An antibody Fv against a Halobacteriaceae protein adenylyltransferase

How does an antibody hold a surface that is part grease and part acid? Exposed hydrophobic side chains invite close packing, while carboxylates are costly to pull out of water unless they find new partners. This site, on a protein adenylyltransferase from Halobacteriaceae, presented both.

The target sequence: MGDAEAIRTELAALKSELEGEYPIRDLGVFGSYARDEQGPESDLDVLVTFDRPVSLFELVRLENEISDRLDRDVDLVTRESLKPRIRSAVDEDVVYV

The starting heavy chain (HC) and light chain (LC), each numbered sequentially: VH: QVQLQESGPGLVAPSQSLSITCTVSGFSLSIFHVNWVRQPPGKGLEWLGMIRSNGKAAYNSALKSRLSISKDNSKSQVFLKMNSLHTDDTARYYCARPYRWYLDYWGQGTTLTVSS VL: DIVLTQSPASLSASVGETVTITCRASGNIGNKLAWYQQKQGKSPQLLVYYASNLADGVPSRFSGSGSGTQYSLKINSLQPEDFGSYYCQHYRYKGSTFGGGTKLEIK

Folding the sequences together gives this model.
């Protein structure tokens, strides 16, 4: 099982756990980990959407929980925070879990 | 409303140990990490380490053998301890709160002088 | 460990000039770079995060740019309140590091 596939599997399990605590609708990987181009220093780019607005504290807590579980840099990005040009590229890349 | 306030001994002799406390308000230590940064007089910023929301610490590799960072979530306090002080450890010591690793809130800092 | 080299170490410029400060990383840091301003006797204040995003309340005359190992902070139409020291920072899950700083003096 490749490193990127293993991380996506772990993220899927984590999504199931976190759906009880956070109003997560979609969770996906984009960027280098979605393209299997990751190196040792690559961030794990995670796209999230929610069923209701979340607070800054909820977002920070969620990002930190994912980072701590996966033991790596995680960049948790909401769709609303993406610039329109970048959003199109993310849509082409993203692998939802 | 987010605030960080450092407090420490001010003056310490060489070879002794330092303990500085960062007291925080307006946010929870169970959610946010806290970083320590120092600045010797007339010089630049040096990252010392951090305590993560989950209680794990990370340290500047050059100082790791002398540093210990811990916290008490219920008291909203973070502790920086440093052993075997040298005069080179004279600096202003800051605690700071990151958002996604960059430091958006800083304390005012507390000065430590290491002198015999 | 990533090392950040800032240049110049000091800089003098007149009000109204445009200045550029650079930060070179020893390896690719993927735009995980922030810029801070520190005025004499004060704590540092965040100016830029993710290489190019202005922090809230920062005047639009400041801009960050760069990618990979080369990053810059540009100040257009320099104002008297802009003098002080500037630091770049690389941040990541395992820790962070600062550049050596640039002291900006207004002529």
């Amino acid at each position: 099982m490749g490193d990127a596939e293993a991380i996506r599997t772990e993220l899927a399990a984590l999504k199931s756990e976190l759906e009880g605590e956070y109003p997560i609708r979609d969770l996906g990987v984009f960027g280098s980990y979605a393209r299997d181009e990751q190196g040792p220093e690559s961030d794990l780019d995670v796209l999230v959407t929610f069923d209701r607005p979340v607070s800054l504290f909820e977002l920070v807590r969620l990002e930190n929980e994912i980072s701590d579980r996966l033991d790596r840099d995680v960049d948790l990005v909401t769709r609303e925070s993406l610039k329109p040009r970048i959003r199109s590229a993310v849509d082409e890349d993203v692998v939802y879990v | 409303q987010v605030q960080l306030q450092e407090s420490g001994p001010g003056l310490v002799a060489p070879s002794q140990s330092l303990s500085i406390t960062c007291t925080v308000s307006g946010f929870s230590l169970s959610i946010f990490h806290v970083n320590w940064v120092r600045q010797p007089p007339g010089k630049g910023l040096e990252w010392l380490g951090m305590i993560r929301s989950n209680g794990k610490a990370a340290y500047n590799s050059a100082l790791k053998s002398r540093l210990s960072i811990s916290k008490d979530n219920s008291k909203s306090q973070v502790f920086l301890k440093m052993n075997s002080l040298h005069t080179d450890d004279t600096a202003r010591y800051y605690c700071a709160r990151p958002y996604r690793w960059y430091l958006d809130y800083w304390g005012q800092g507390t000065t430590l002088t290491v002198s015999s | 460990d990533i090392v950040l080299t800032q240049s110049p170490a000091s800089l003098s410029a007149s009000v109204g000039e445009t200045v550029t400060i650079t930060c070179r990383a020893s390896g690719n840091i993927g735009n995980k770079l922030a810029w801070y301003q520190q005025k004499q006797g004060k704590s540092p204040q965040l100016l830029v995060y993710y290489a190019s995003n202005l922090a809230d309340g920062v005047p639009s005359r400041f801009s960050g740019s760069g990618s990979g190992t080369q990053y810059s902070l540009k100040i257009n139409s320099l104002q008297p309140e802009d003098f002080g020291s500037y630091y770049c920072q690389h941040y990541r899950y395992k820790g962070s590091t600062f550049g050596g700083g640039t002291k900006l003096e207004i002529k």

Every structure here was computed, and every effect on binding was judged from a model of the interface rather than measured.

At the start, HC Ile31, Phe32 and Tyr99 covered a helical patch around the target's Leu56, Phe57 and Val60. HC Arg100 paired with the target's Glu63 and Asp75, while the LC faced the loops bearing Glu41, Asp43 and Asp73.

1. HC Y102R was predicted to boost binding, and this mutant became the running best. Neither tyrosine nor arginine made steady contact with the target, so contacts did not explain the gain. Added positive charge may have suited the acidic surface from a distance.

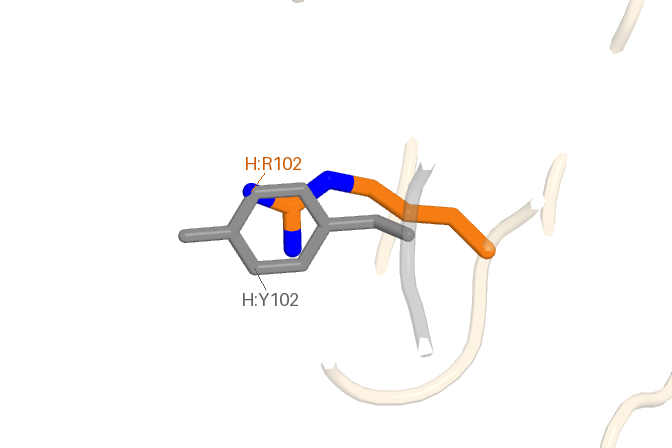
HC Y102R, with no target residue near enough to draw; close-ups show old side chains in gray, new ones in orange and target residues in blue. The close-ups each come from a single predicted structure, whose polar contacts are dashed; the discussion ignores those that don't recur across predictions.

2. LC R92Y with Y93G brought a large predicted loss. Arg92 had only grazed the target, but Tyr93 had lain across Ser67, Asp68 and the Asp71 to Asp73 loop, hydrogen bonding to Asp68. The mutant could not be placed reliably. Glycine may have left a gap and loosened CDR-L3, though the mutations were not separated.

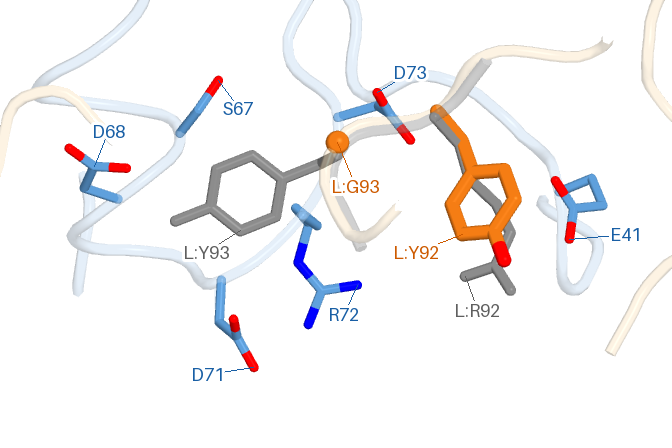
LC R92Y and Y93G laid onto the earlier pose, with target Glu41, Ser67, Asp68 and Asp71 to Asp73.

3. With HC W101F and LC R92Q, predicted affinity fell. Trp101 in CDR-H3 had rested against the target's Asp43 and Asp75, whereas the smaller phenylalanine met Asp73. Gln92, like the arginine, only brushed Glu41 and Asp73. Reduced coverage or lost charge could have been responsible.

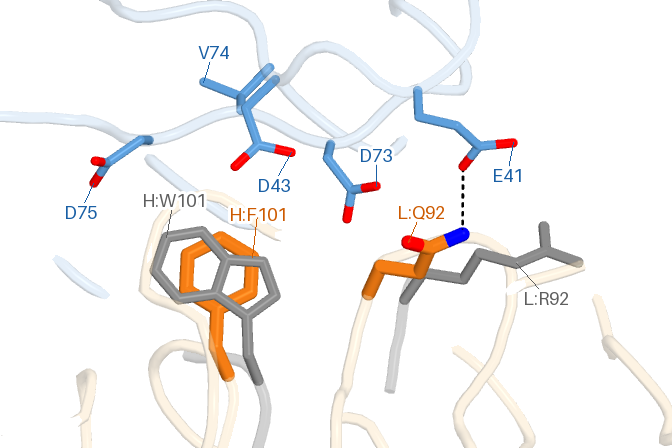
HC W101F and LC R92Q with target Glu41, Asp43 and Asp73 to Asp75.

4. HC I31L, F32Y and N54K made the modelled interaction much weaker. Ile31 and Phe32 had covered the target's Phe57, Val60 and Arg61, and Asn54 had touched Asp68. No trustworthy pose emerged. Altered branching and a new hydroxyl may have fitted the hydrophobic patch poorly, but the lysine could also have contributed.

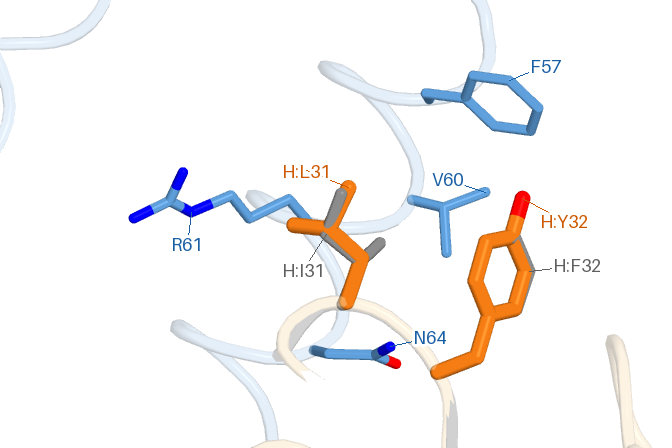
HC I31L and F32Y laid onto the earlier pose, with target Phe57, Val60, Arg61 and Asn64.

5. The mutant carrying HC I31L, HC Y99F and LC R92I was predicted to bind far worse. Ile31 and Tyr99 had both leaned on the target's Val60, and Arg92 had sat near Glu41. The new arrangement was uncertain. Leu31 recurred from the previous mutant, making it a suspect without isolating it.

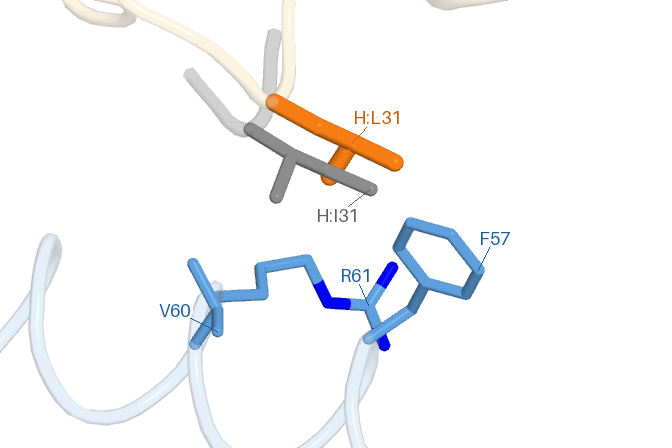
HC I31L with target Phe57, Val60 and Arg61.

6. LC K32R, R92G and Y93L were predicted to diminish binding sharply, and the model settled on no convincing complex. Lys32 in CDR-L1 had formed salt bridges with the target's Glu41, Asp43 and Asp73. Arginine kept the charge but may have been too bulky, while the other mutations removed a nearby charge and the ring lying on the target's loop.

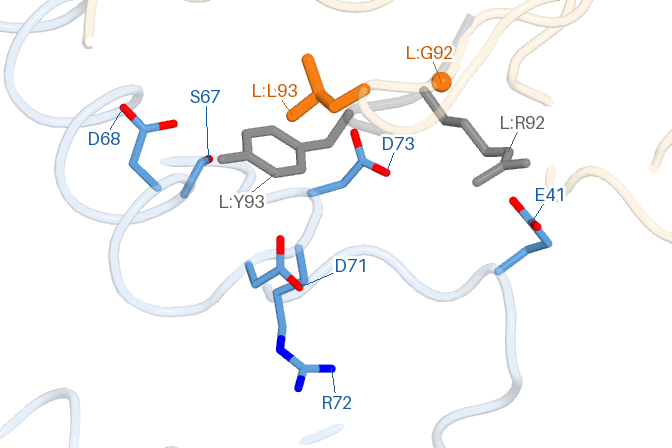
LC R92G and Y93L laid onto the earlier pose, with target Glu41, Ser67, Asp68 and Asp71 to Asp73.

7. For HC F32M with R52G, predicted affinity dropped steeply. Phe32 had pressed against the target's Phe57 and Val60, while Arg52 had just reached Asp68. With no dependable pose, one could only suspect the loss of a rigid aromatic face, of positive charge, or of CDR-H2 shape.

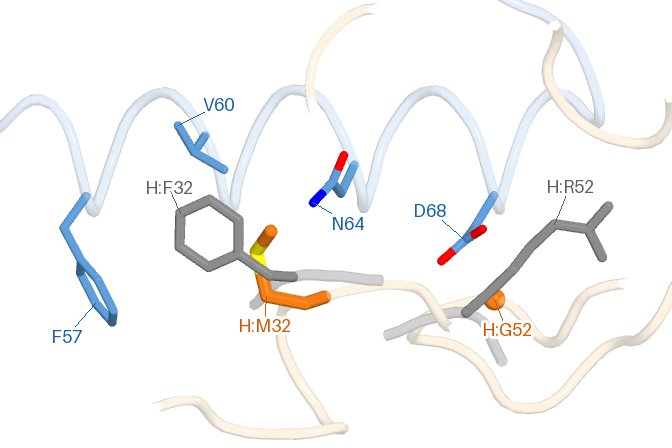
HC F32M and R52G with target Phe57, Val60, Asn64 and Asp68.

8. HC H33Y with LC Y93L left predicted binding about level, and the running best stood. Tyr33 kept the histidine's contact with the target's Asn64 and added a hydrogen bond to Asp68. Leu93 gave up its predecessor's bond to Asp68 but kept the backbone bond to Asp73. HC Arg52 gained salt bridges as LC Lys32 and Lys94 lost some, so the changes may have cancelled.

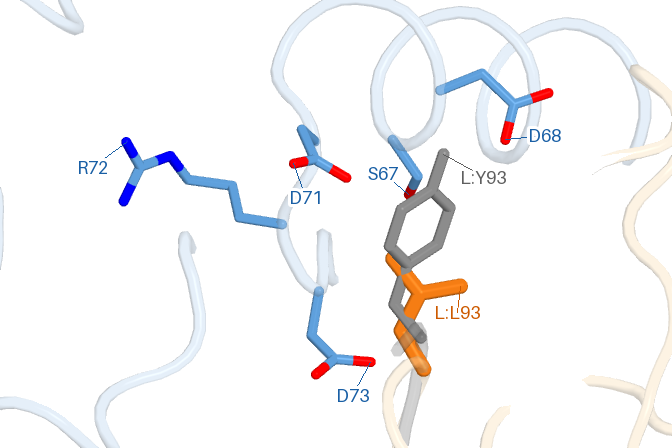
LC Y93L with target Ser67, Asp68 and Asp71 to Asp73.

9. The modelled interaction got weaker with LC I29N, Y50N and K94Q. Positions 29 and 50 had been marginal contacts, and Asn50 no longer reached the target. Gln94 replaced a salt bridge to the target's Asp71 with a hydrogen bond to its backbone, and LC Lys32 lost its pairing with Asp73. Poorer charge pairing was a plausible cause.

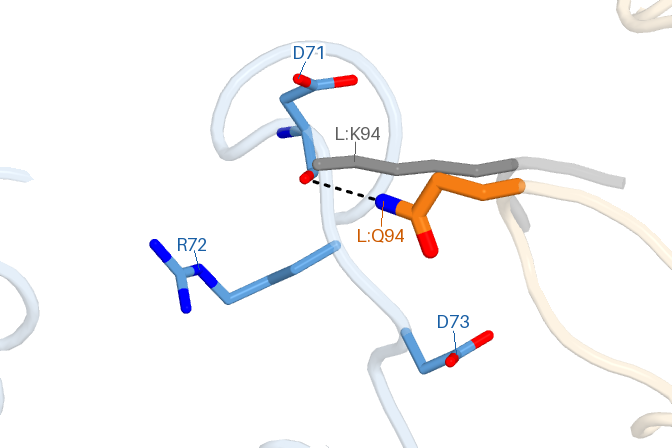
LC K94Q with target Asp71, Arg72 and Asp73.

10. HC R52H and S53D produced a heavy predicted loss, with no credible binding geometry. Both original CDR-H2 residues had lightly touched the target's Asp68. Removing a positive charge and adding a negative one beside that carboxylate probably introduced repulsion.

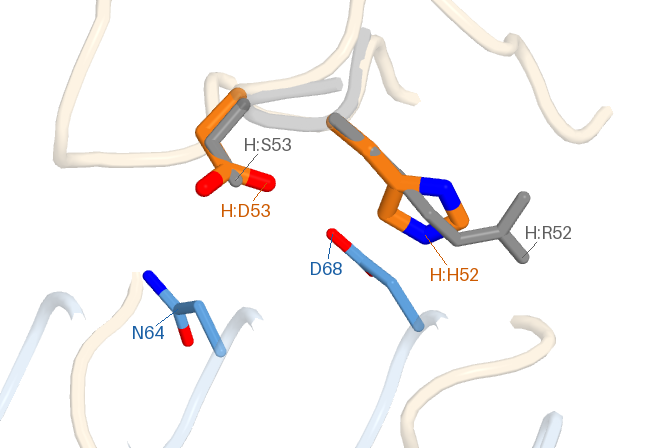
HC R52H and S53D with target Asn64 and Asp68.

11. HC I31N, HC R100Q and LC Y50V were predicted to bind much worse together. Ile31 had covered the target's Val60 and Arg61, Arg100 had bridged Glu63 and Asp75, and Tyr50 had skimmed Asp43. The pose was unresolved, perhaps because hydrophobic packing and charge pairing were disturbed at once.

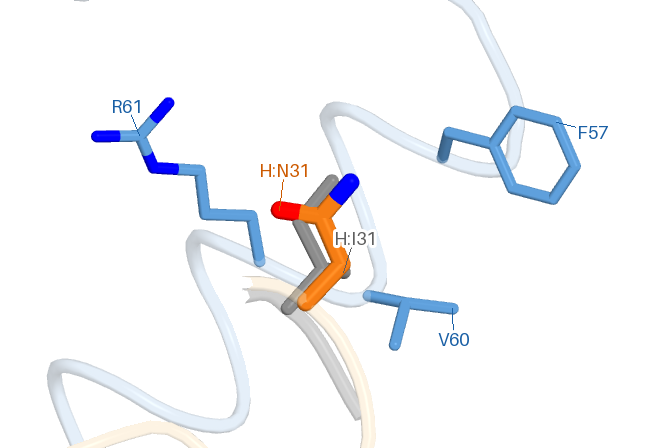
HC I31N laid onto the earlier pose, with target Phe57, Val60 and Arg61.

12. HC G26A made essentially no difference to predicted affinity and was not kept. Glycine had grazed the target's Phe57, and alanine made no steady contact, as might be expected at the rim of an interface.

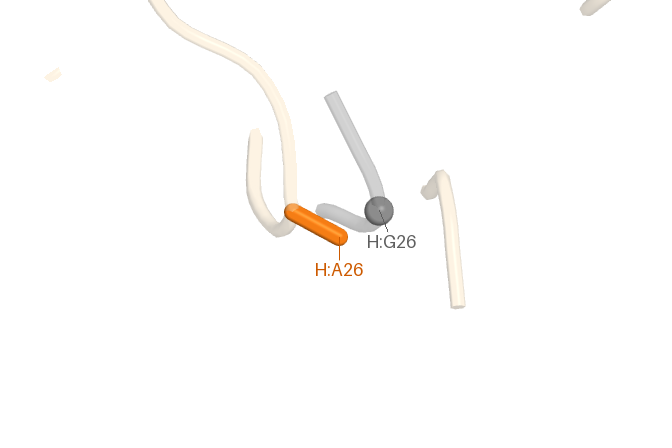
HC G26A, with no target residue near enough to draw.

13. With HC H33Y and W101K, predicted affinity rose, and both entered the running best. Tyr33 again hydrogen bonded to the target's Asp68. Where tryptophan had lain against Asp43 and Asp75, Lys101 formed a salt bridge with Glu63, touched Asp73 and bonded to the Val74 backbone. A flexible cation plausibly suited these acids better than a ring, though the credit belonged to the pair.

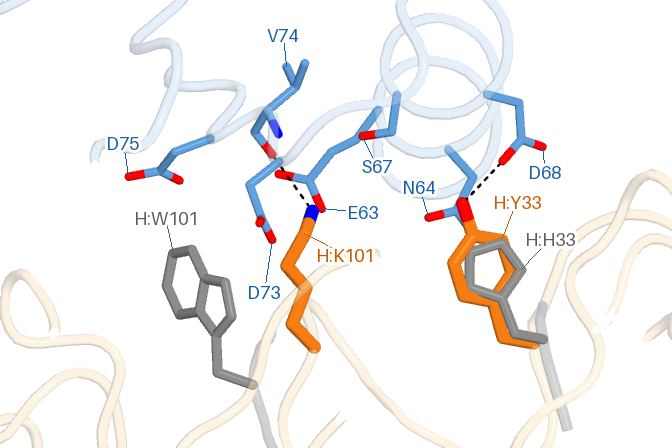
HC H33Y and W101K with target Glu63, Asn64, Asp68 and Asp73 to Asp75.

14. HC Y33H with R100N was predicted to diminish binding greatly. His33 hydrogen bonded to the target's Asn64 but lost Asp68. Arg100 had engaged Glu63, Asp75 and the Leu76 backbone, whereas the short, neutral asparagine scarcely reached Glu63. New salt bridges from HC Arg52 and Lys101 apparently could not compensate.

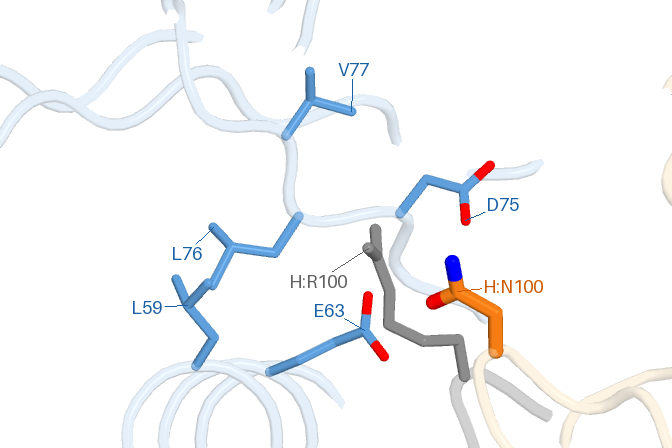
HC R100N with target Leu59, Glu63 and Asp75 to Val77.

15. HC Y99L, LC Y93L and LC K94F gave a predicted gain, and all were carried forward. Position 99 shifted its contact from the target's Val60 to Leu56. Leu93 shed most of the tyrosine's contacts but held Asp73, and Phe94 lay against Arg72 and Asp73 where lysine had only brushed Asp71. HC Ile31 also reached Phe57 and HC Tyr33 settled against Asp68, although LC Lys32 lost its bridge to Asp73. Better overall packing seemed the likeliest explanation.

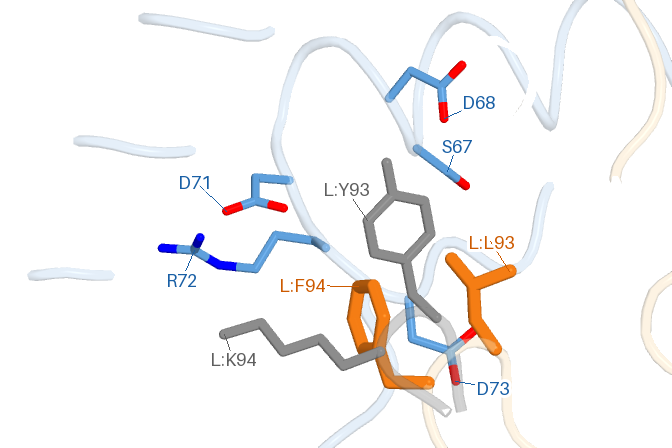
LC Y93L and K94F with target Ser67, Asp68 and Asp71 to Asp73.

16. HC R100I alone made the modelled interaction far weaker. Isoleucine preserved contact with the target's Val60 but lost the salt bridge to Glu63 and the hydrogen bond to the Leu76 backbone. New contacts from LC Lys32 did not rescue it. As the glutamine and asparagine mutants had hinted, this position seemed to need a long, positively charged donor.

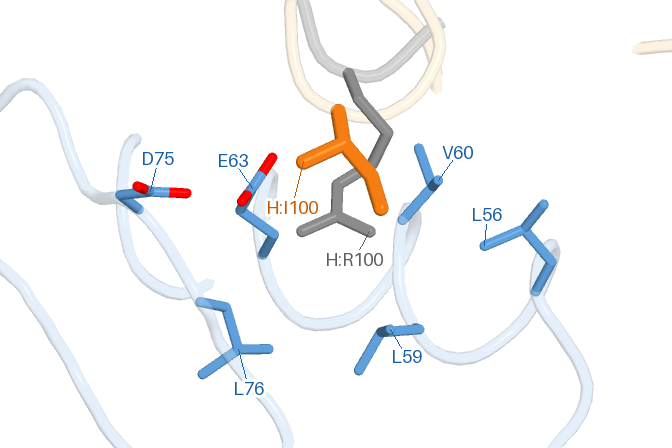
HC R100I with target Leu56, Leu59, Val60, Glu63, Asp75 and Leu76.

17. HC N54E, HC L99F and LC F94G sent predicted affinity far down, leaving no reliable pose. Asn54 had touched the target's Asp68, Leu99 had met Leu56, and Phe94 had covered Arg72 and Asp73. Charge repulsion, crowding and lost packing were all possible causes.

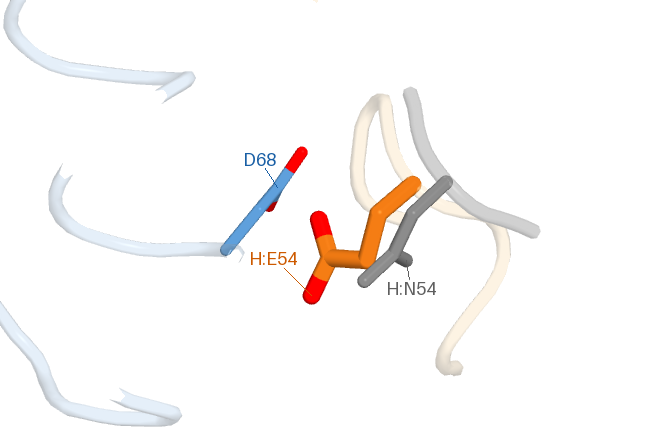
HC N54E laid onto the earlier pose, with target Asp68.

The best design overall was mutant 15, predicted to bind far better than the start and with a confidently modelled interface. It carried HC H33Y, Y99L, W101K and Y102R, and LC Y93L and K94F.

Its sequence: VH: QVQLQESGPGLVAPSQSLSITCTVSGFSLSIFYVNWVRQPPGKGLEWLGMIRSNGKAAYNSALKSRLSISKDNSKSQVFLKMNSLHTDDTARYYCARPLRKRLDYWGQGTTLTVSS VL: DIVLTQSPASLSASVGETVTITCRASGNIGNKLAWYQQKQGKSPQLLVYYASNLADGVPSRFSGSGSGTQYSLKINSLQPEDFGSYYCQHYRLFGSTFGGGTKLEIK

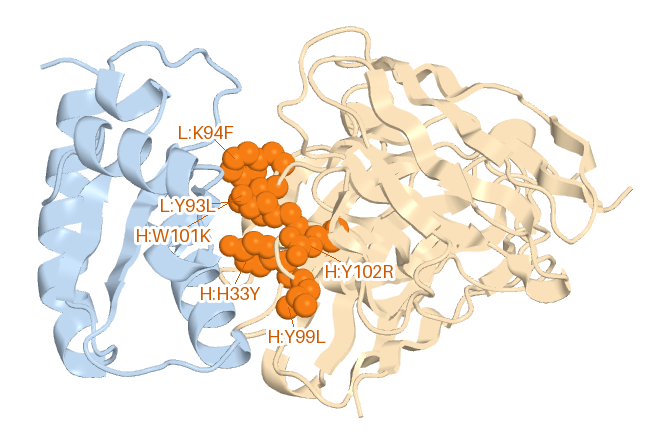
The final complex, with the target pale blue, the binder pale orange and side chains that differ from the start as orange spheres.

What, then, did this target want? The predictions favored cations facing its acids. The clearest case was HC Arg100, reaching Glu63 and the Leu76 backbone. HC Lys101 paired with Asp73 and Asp75, HC Arg52 with Asp71, LC Lys32 with Asp43 and Asp75, and LC Arg92 with Glu41, while HC Arg102 helped without steady contact.

The preferred design also had hydrophobic HC Ile31, Phe32 and Leu99 over the target's Leu56, Phe57 and Val60, a hydrogen-bonding HC Tyr33 at Asp68, and LC Leu93 and Phe94 along the loop at Arg72 and Asp73. Most of these were tested only in combination, so their individual worth remained uncertain.

Above all, the predictions argued against replacing HC Arg100 with a neutral residue. More tentatively, they disfavored acids near the target's Asp68, changes to HC Ile31 and Phe32, and glycine in place of side chains at the interface.